# A nanobody against bacterial thioredoxin, change by change

The starting design is a nanobody (VHH) of 113 residues, set against bacterial thioredoxin, a small redox protein.

Target sequence: MAENSATVAVTDDSFNQDVLSSSTPVLVDFWATWCGPCKMVAPVLEEIASEKAGDLKVAKIDVDANPATARDFQVVSIPTLILFKDGQPVKRIVGAKGKAALLREIADDLG

Starting binder: DVQLQASGGGSVQAGGSLRLSCVASQNLDDFLSMGWYRQVPGSQRERVALIAARFIVYAGSVEGRFTISRDNAKNSIYLQMNNLKPEDSAVYYCRAGDFRSYWGQGTQVTVSS

The predicted pose of the binder on its target:
């Protein structure tokens, strides 16, 4: 049995290296284990991460275990996705969305 | 409308120092990130230094030599550049934003050997 995940778990301590310092755009999922809609978004993010490998990195950060980063970027509800390019937040997507909707939201920023 | 005005560029001998300044038309707390980029003709702009919330990020080529800072009372972002090298010669741009990017006009830095 092979375990395969295209998304990367990040923490308050790793956020600088894994997200802000990345040369590839990073879509960051702010989530928590108690968040039902977050669970519905997770498989969509795995699909996007696999399909966009090399052009987009998808990271996940648990806001209960890592509350500082959520505060830093003014995340007040979950799920919230923030797209970072060259360390800059360029897009915020609030709430659970399907794959096509997410891809439309970020398309211009990946171009 | 957000305006950013960069200054402090100039010519300096290798090993010298310069301090760049960028004044924003509004409070720096309105931005999630701010920083400095540089560009030589024919190349893409590259990130030099960034403040994003509590994080500070430097390009590897400038780490230990350059220091980014901010002064909220003056709506200003600074880049202290020490031990300058000819390869640091470029047009330097400041950038700030919350999800939209605002760019200052460039300021030329020229380092002669």
């Amino acid at each position: 049995m092979a375990e395969n995940s295209a998304t990367v778990a990040v923490t308050d301590d790793s956020f600088n290296q894994d997200v802000l310092s990345s040369s590839t755009p990073v879509l960051v999922d702010f989530w928590a284990t108690w968040c039902g809609p977050c669970k519905m978004v997770a498989p969509v993010l795995e699909e996007i991460a696999s399909e966009k490998a090399g052009d987009l990195k998808v990271a996940k950060i648990d806001v209960d275990a890592n509350p500082a980063t959520a505060r830093d970027f003014q995340v007040v509800s979950i799920p919230t996705l923030i797209l970072f390019k060259d360390g800059q937040p360029v897009k915020r997507i609030v709430g659970a969305k399907g794959k096509a909707a997410l891809l439309r939201e970020i398309a211009d920023d990946l171009g | 409308d957000v305006q950013l005005q960069a200054s402090g560029g100039g010519s300096v001998q290798a090993g010298g120092s310069l301090r760049l300044s960028c004044v924003a038309s509004q409070n720096l707390d309105d931005f999630l990130s701010m920083g400095w980029y540089r560009q030589v003709p024919g190349s893409q702009r590259e990130r030099v230094a960034l403040i994003a919330a509590r994080f500070i990020v430097y390009a590897g080529s400038v780490e230990g030599r350059f220091t980014i800072s901010r002064d909220n009372a003056k709506n200003s972002i600074y880049l202290q550049m020490n031990n300058l090298k000819p390869e640091d010669s470029a047009v330097y741009y400041c950038r700030a934003g919350d999800f939209r990017s605002y760019w200052g006009q460039g300021t030329q830095v020229t380092v002669s050997s």

Every structure here is modeled, and every verdict on binding is a prediction from that model, not a measurement. Numbering runs sequentially along each chain and follows no antibody scheme.

The binder's CDR2 lies against the target's helices, where F55 rests on target F15, N16 and L20, and R54 forms salt bridges with target D12 and D72. In CDR3, F99 covers a strand surface made of target I82 and P89 through R92. Binder S33, Y37 and R95 hydrogen-bond to target Q88, while L32 in CDR1 touches target Q74 and P89. From the framework, R47 reaches the target backbone at L20 and D86. This is the first working design, and each mutant is compared with the working design it comes from.

## 1. R54→Y and F99→L

With R54→Y and F99→L, predicted affinity decreases sharply. Tyrosine lacks the charge that pairs with target D12 and D72, and leucine offers the strands less surface than phenylalanine. The mutant cannot be placed reliably, and this pair alone does not show which loss matters.

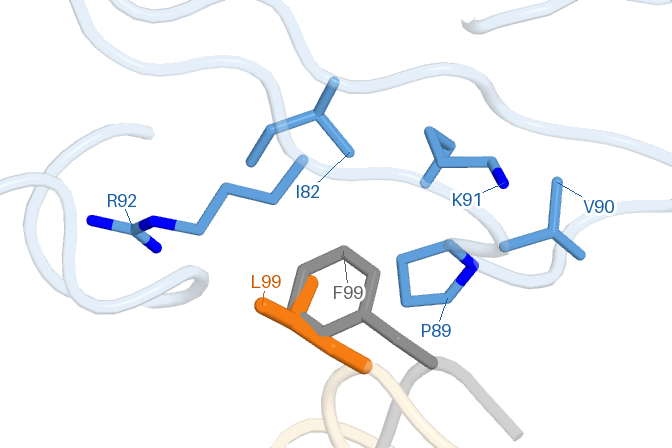
Binder F99→L, with the old side chain gray, the new one orange, and target I82 and P89 through R92 blue. Dashes in these pictures mark polar contacts in a single prediction; only those that persist from model to model count as bonds in the text.

## 2. F99→E

F99→E is predicted to be very damaging. The original ring lies across target I82, P89, V90, K91 and R92. Glutamate might seem suited to the lysine and arginine, but no dependable pose emerges, suggesting that this patch needs nonpolar cover more than an opposite charge.

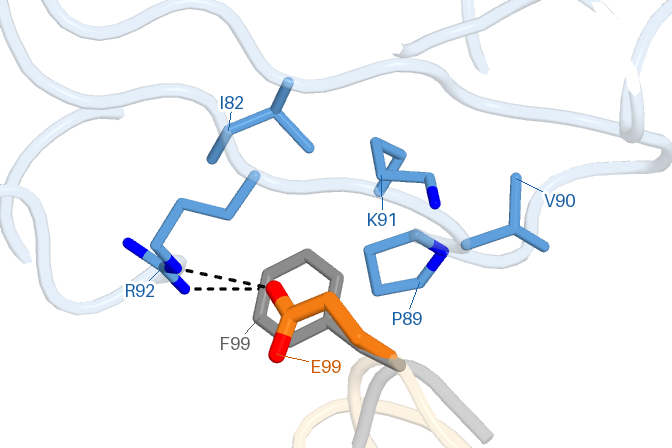
Binder F99→E beside target I82 and P89 through R92.

## 3. F55→L and F99→D

The mutant carrying F55→L and F99→D ranks far lower. It removes aromatic rings from both the helical patch around target L20 and the strand patch around P89. Aspartate is costly to bury, but with paired changes and an uncertain pose, its share of the loss is unknown.

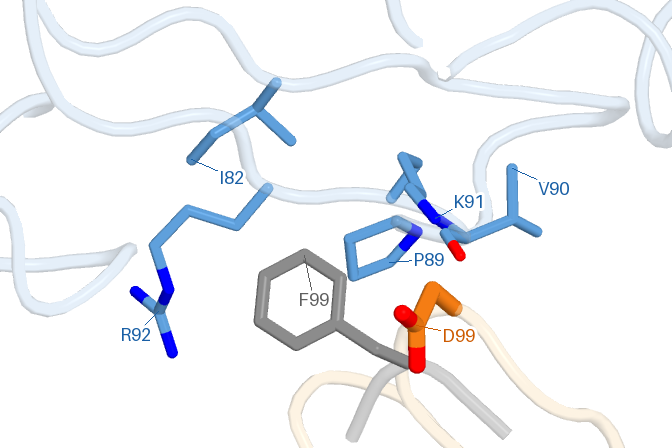
Binder F99→D, overlaid on the earlier design's pose, near target I82 and P89 through R92.

## 4. S33→L and F99→N

Combining S33→L with F99→N has a strongly negative predicted effect. Leucine cannot make serine's hydrogen bond to target Q88, and asparagine is a small, polar substitute for the ring on the strands. Either could explain why the model finds no convincing placement.

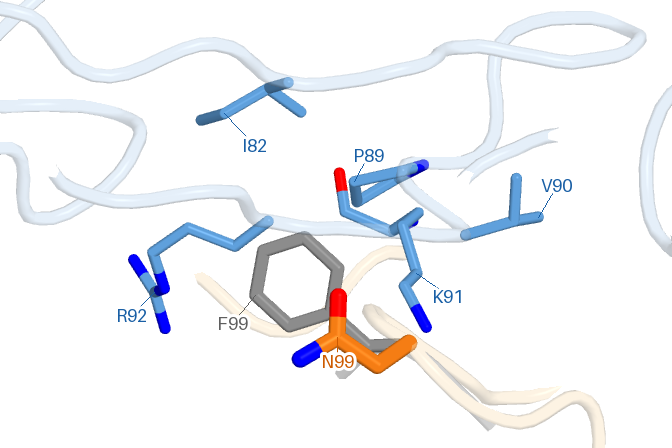
Binder F99→N, overlaid on the earlier design's pose, with target I82 and P89 through R92.

## 5. R95→P and D98→W

Together, R95→P and D98→W rank far worse. Binder R95 leans on and hydrogen-bonds to target Q88, whereas D98 only grazes target P89. Proline removes that bonding group and may distort CDR3, and tryptophan adds considerable bulk. The new pose is too uncertain to test either idea.

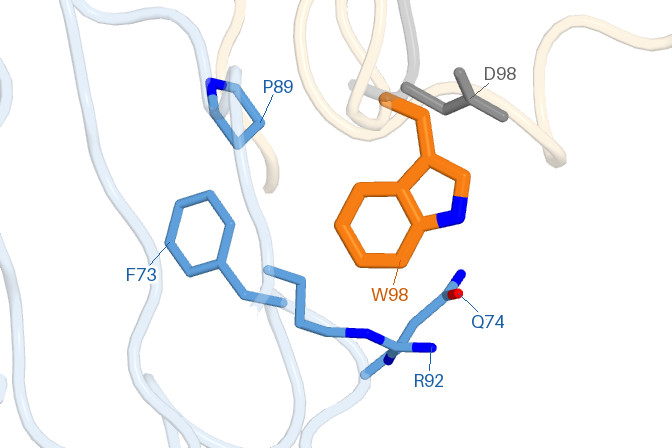
Binder D98→W with target F73, Q74, P89 and R92.

## 6. F99→L

F99→L by itself greatly decreases predicted affinity. The fit against target I82 and P89 through R92 gives way to an unresolved pose, so this change would suffice to explain mutant 1. Leucine is hydrophobic too, which suggests that the strands need the breadth and flatness of the ring.

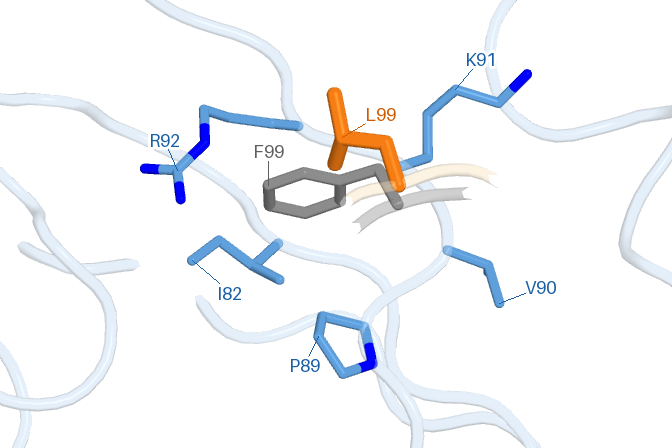
Binder F99→L against target I82 and P89 through R92.

## 7. S33→T

With S33→T, predicted affinity increases. Threonine keeps the hydrogen bond from CDR1 to target Q88 and adds packing against Q88 and P89. Its extra methyl group probably fills space that serine leaves open. Although binder V57 loses contact with target L20, this mutant becomes the working design.

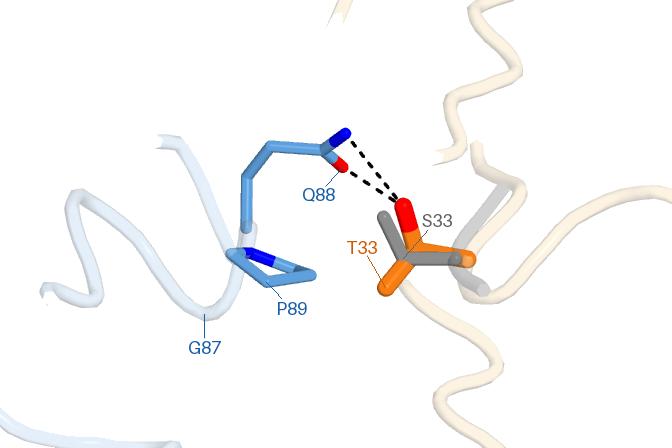
Binder S33→T beside target G87, Q88 and P89.

## 8. D98→N

D98→N is predicted to be tolerated, with about the same rank. The aspartate in CDR3 has no consistent target partner, and asparagine merely brushes target P89, so the charge seems to matter little. The working design keeps D98.

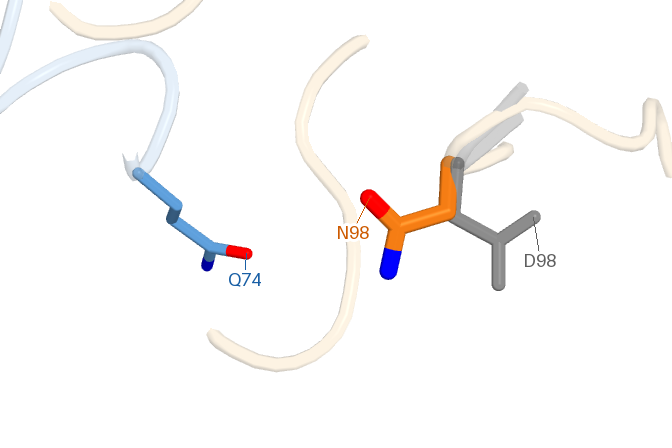
Binder D98→N with target Q74.

## 9. F55→W

F55→W leaves predicted affinity essentially unchanged. Tryptophan still rests on target N16 and L20 but no longer on F15. This helical surface apparently accommodates a larger ring without rewarding it, and the change is not kept.

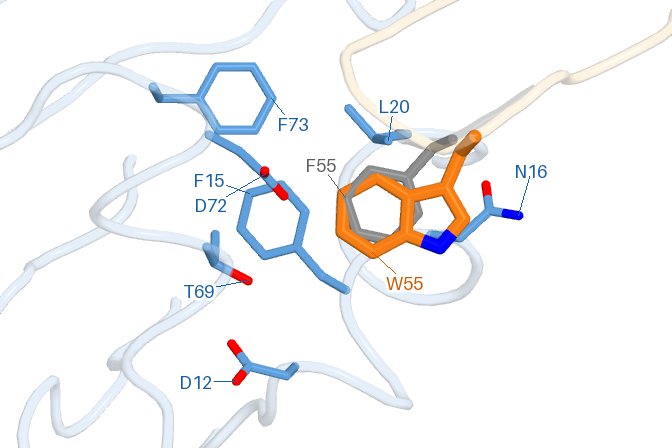
Binder F55→W among target F15, N16, L20 and F73.

## 10. R54→Y

The predicted effect of R54→Y alone is strongly negative. In the working design, this CDR2 arginine forms a salt bridge with target D72 and a hydrogen bond to T69. Tyrosine yields no trustworthy pose, plausibly because a rigid, neutral ring cannot replace a flexible, positive side chain beside an aspartate.

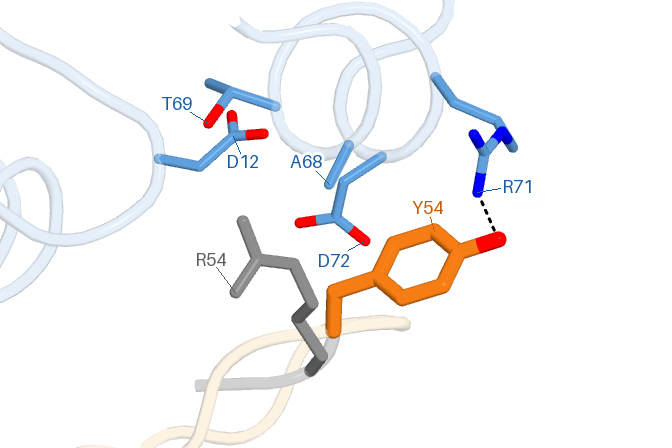
Binder R54→Y near target D12, T69 and D72.

## 11. V57→Y and F99→D

V57→Y paired with F99→D ranks far lower. A bulky ring replaces the CDR2 valine touching target S21, and a carboxylate replaces the ring on the strands. No clear pose results. The single changes at binder F99 make aspartate the likelier cause, leaving tyrosine's effect unknown.

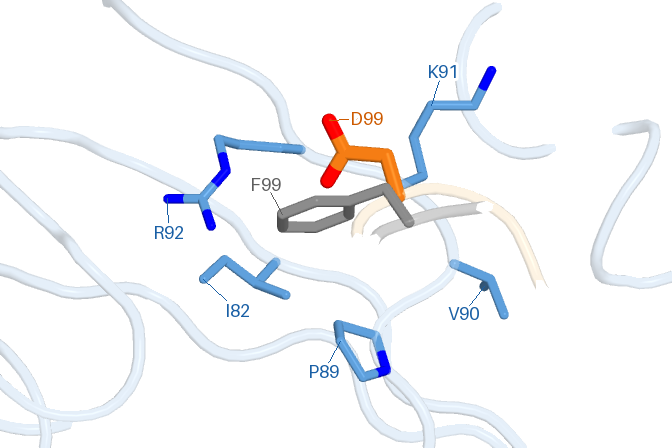
Binder F99→D beside target I82 and P89 through R92.

## 12. L32→S and S101→Q

After L32→S and S101→Q, predicted affinity decreases steeply. Binder L32 spans target Q74 and P89, while S101 makes no lasting contact. Losing leucine's nonpolar bulk is the simpler explanation, though neither change is isolated and the mutant's placement is unreliable.

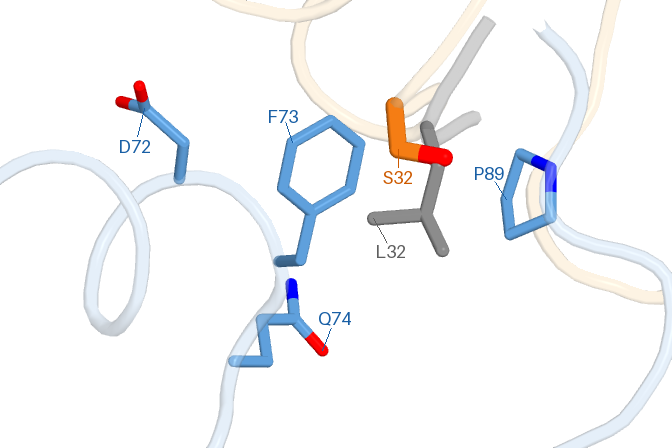
Binder L32→S with target D72, F73, Q74 and P89.

## 13. L32→H and F55→I

L32→H with F55→I is predicted to be highly damaging. Histidine brings a polar ring to the contact with target Q74 and P89, and isoleucine puts a branched chain where a flat ring meets target F15, N16 and L20. Either may spoil the fit; the model offers no firm arrangement to inspect.

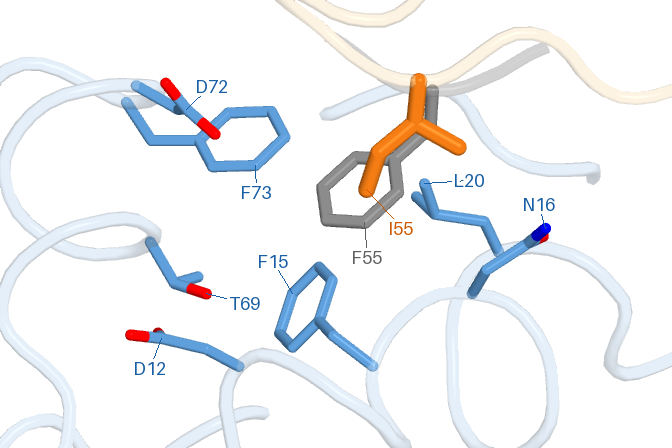
Binder F55→I among target F15, N16, L20 and F73.

## 14. L32→F and R54→L

The combination of L32→F and R54→L ranks far worse. Leucine cannot reproduce arginine's polar bonds to target T69 and D72, and as in mutant 10, the pose is undefined. That likely loss hides whether phenylalanine could fit beside target Q74 and P89.

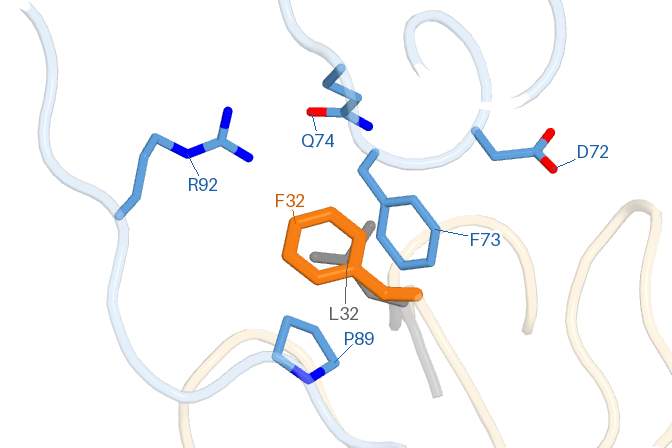
Binder L32→F near target F73, Q74 and P89.

## 15. F55→Y and G97→T

F55→Y and G97→T are jointly predicted to be advantageous. Tyrosine retains the ring contacts with target F15, N16 and L20, adds F73, and hydrogen-bonds to T69 and the backbone of D12. In CDR3, where glycine scarcely reaches target Q88, threonine hydrogen-bonds to it and presses against Q88 and P89.

Elsewhere, binder L32 gains target F73 and binder Y37 gains a hydrogen bond to target D86, while binder A52 loses target L20. Both new hydroxyl-bearing side chains find polar partners, so neither can take sole credit. Both enter the working design.

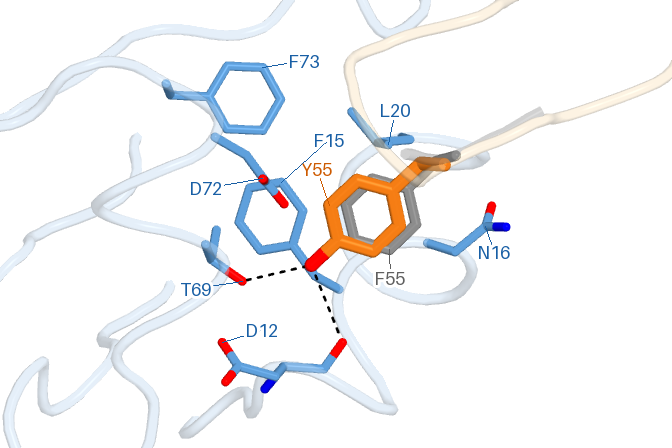
Binder F55→Y with target D12, F15, N16, L20, T69 and F73.

## 16. L32→P and R95→P

Introducing L32→P and R95→P decreases predicted affinity by a wide margin. Binder P32 keeps target F73 and P89 but loses Q74, and P95 hardly reaches target Q88, where arginine had rested. Binder T33 also loses its hydrogen bond to target Q88, and Y37 shifts its bond to the backbone of target D86. These wider effects suggest that the prolines disturb neighboring residues as well as shortening the reach of their own positions.

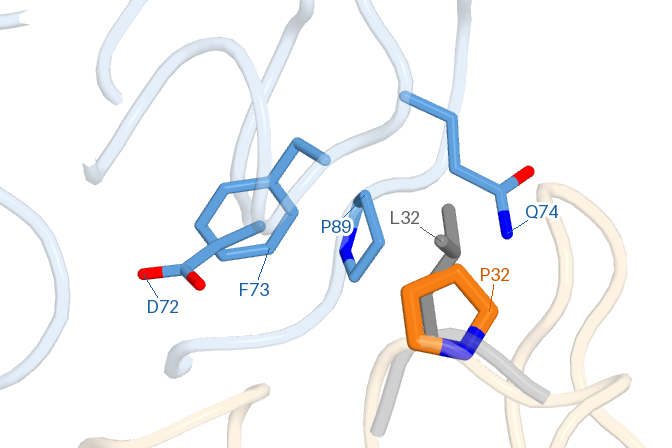
Binder L32→P beside target D72, F73, Q74 and P89.

## 17. D29→E and Y55→Q

With D29→E and Y55→Q, the mutant ranks higher. Binder residue 29, in CDR1, only skims target Q74 in either form. Glutamine stays against target N16 and L20 and gains a hydrogen bond to D72, but gives up tyrosine's contacts with D12, F15, T69 and F73. Binder A52 also loses target F73.

A flexible amide may suit the acidic target D72, yet the contacts do not readily explain the gain or assign it to one change. Both are carried forward.

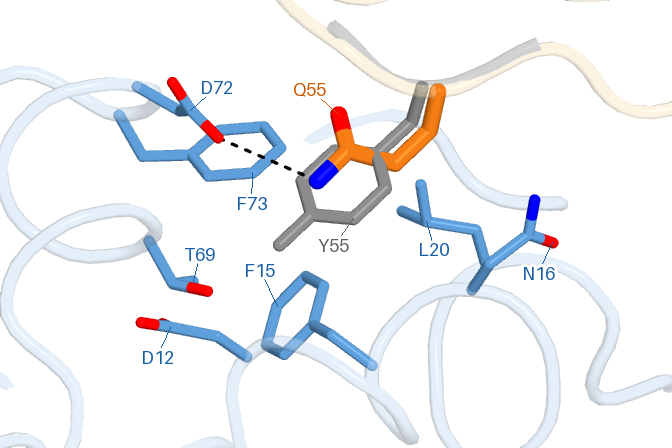
Binder Y55→Q among target N16, L20, T69 and D72.

## 18. T33→I and R54→E

For T33→I with R54→E, the predicted effect is large and negative. Isoleucine touches target F73 and P89 but cannot hydrogen-bond to Q88. Glutamate trades the salt bridge with target D72 for one with R71, and CDR2 gains hydrogen bonds to target D72 and T69. Meanwhile, binder R47 loses its bond to the backbone of target D86, and L50 leaves target G87. The new helical contacts apparently fail to offset the losses around target D86 to Q88, and neither change is kept.

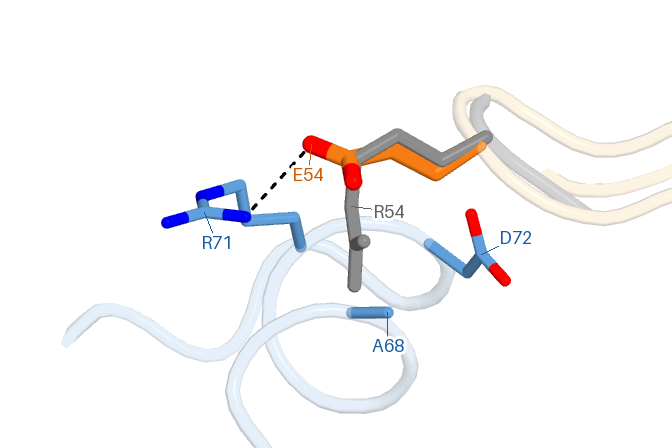
Binder R54→E, with the old binder overlaid on the new pose, near target A68, R71 and D72.

## The resulting design

Mutant 17 is the best overall. It carries D29→E, S33→T, F55→Q and G97→T relative to the start, ranks far higher than that design, and has a confidently modeled interface.

Final binder: DVQLQASGGGSVQAGGSLRLSCVASQNLEDFLTMGWYRQVPGSQRERVALIAARQIVYAGSVEGRFTISRDNAKNSIYLQMNNLKPEDSAVYYCRATDFRSYWGQGTQVTVSS

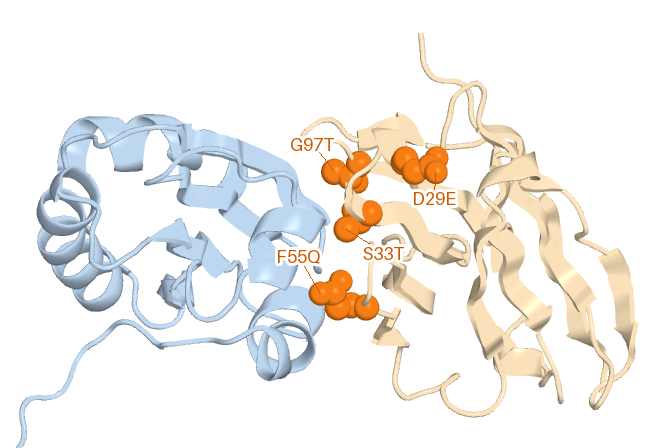
The whole final complex, with the target pale blue, the binder pale orange, and side chains that differ from the start as orange spheres.

## What this target wants from a binder

On the target's strands, the predictions favor phenylalanine at binder position 99, where even leucine falls far short. Around target Q88 and P89, they favor small side chains that both hydrogen-bond and pack: threonine at 33 and, on evidence from a paired change, at 97. Binder L32 and R95 add packing here, and framework Y37 and R47, which were never varied, hold target D86.

On the helices, the predictions favor arginine at binder position 54, facing target D72. Position 55 is more permissive: phenylalanine, tryptophan, tyrosine and glutamine all appear in well-ranked designs and all touch target N16 and L20. The best design uses glutamine, alongside binder E29.

The predictions argue against removing the ring at binder position 99 or the positive charge at 54. Less certainly, because the changes come in pairs, they disfavor replacing L32, putting proline at 95 and losing the hydroxyl at 33.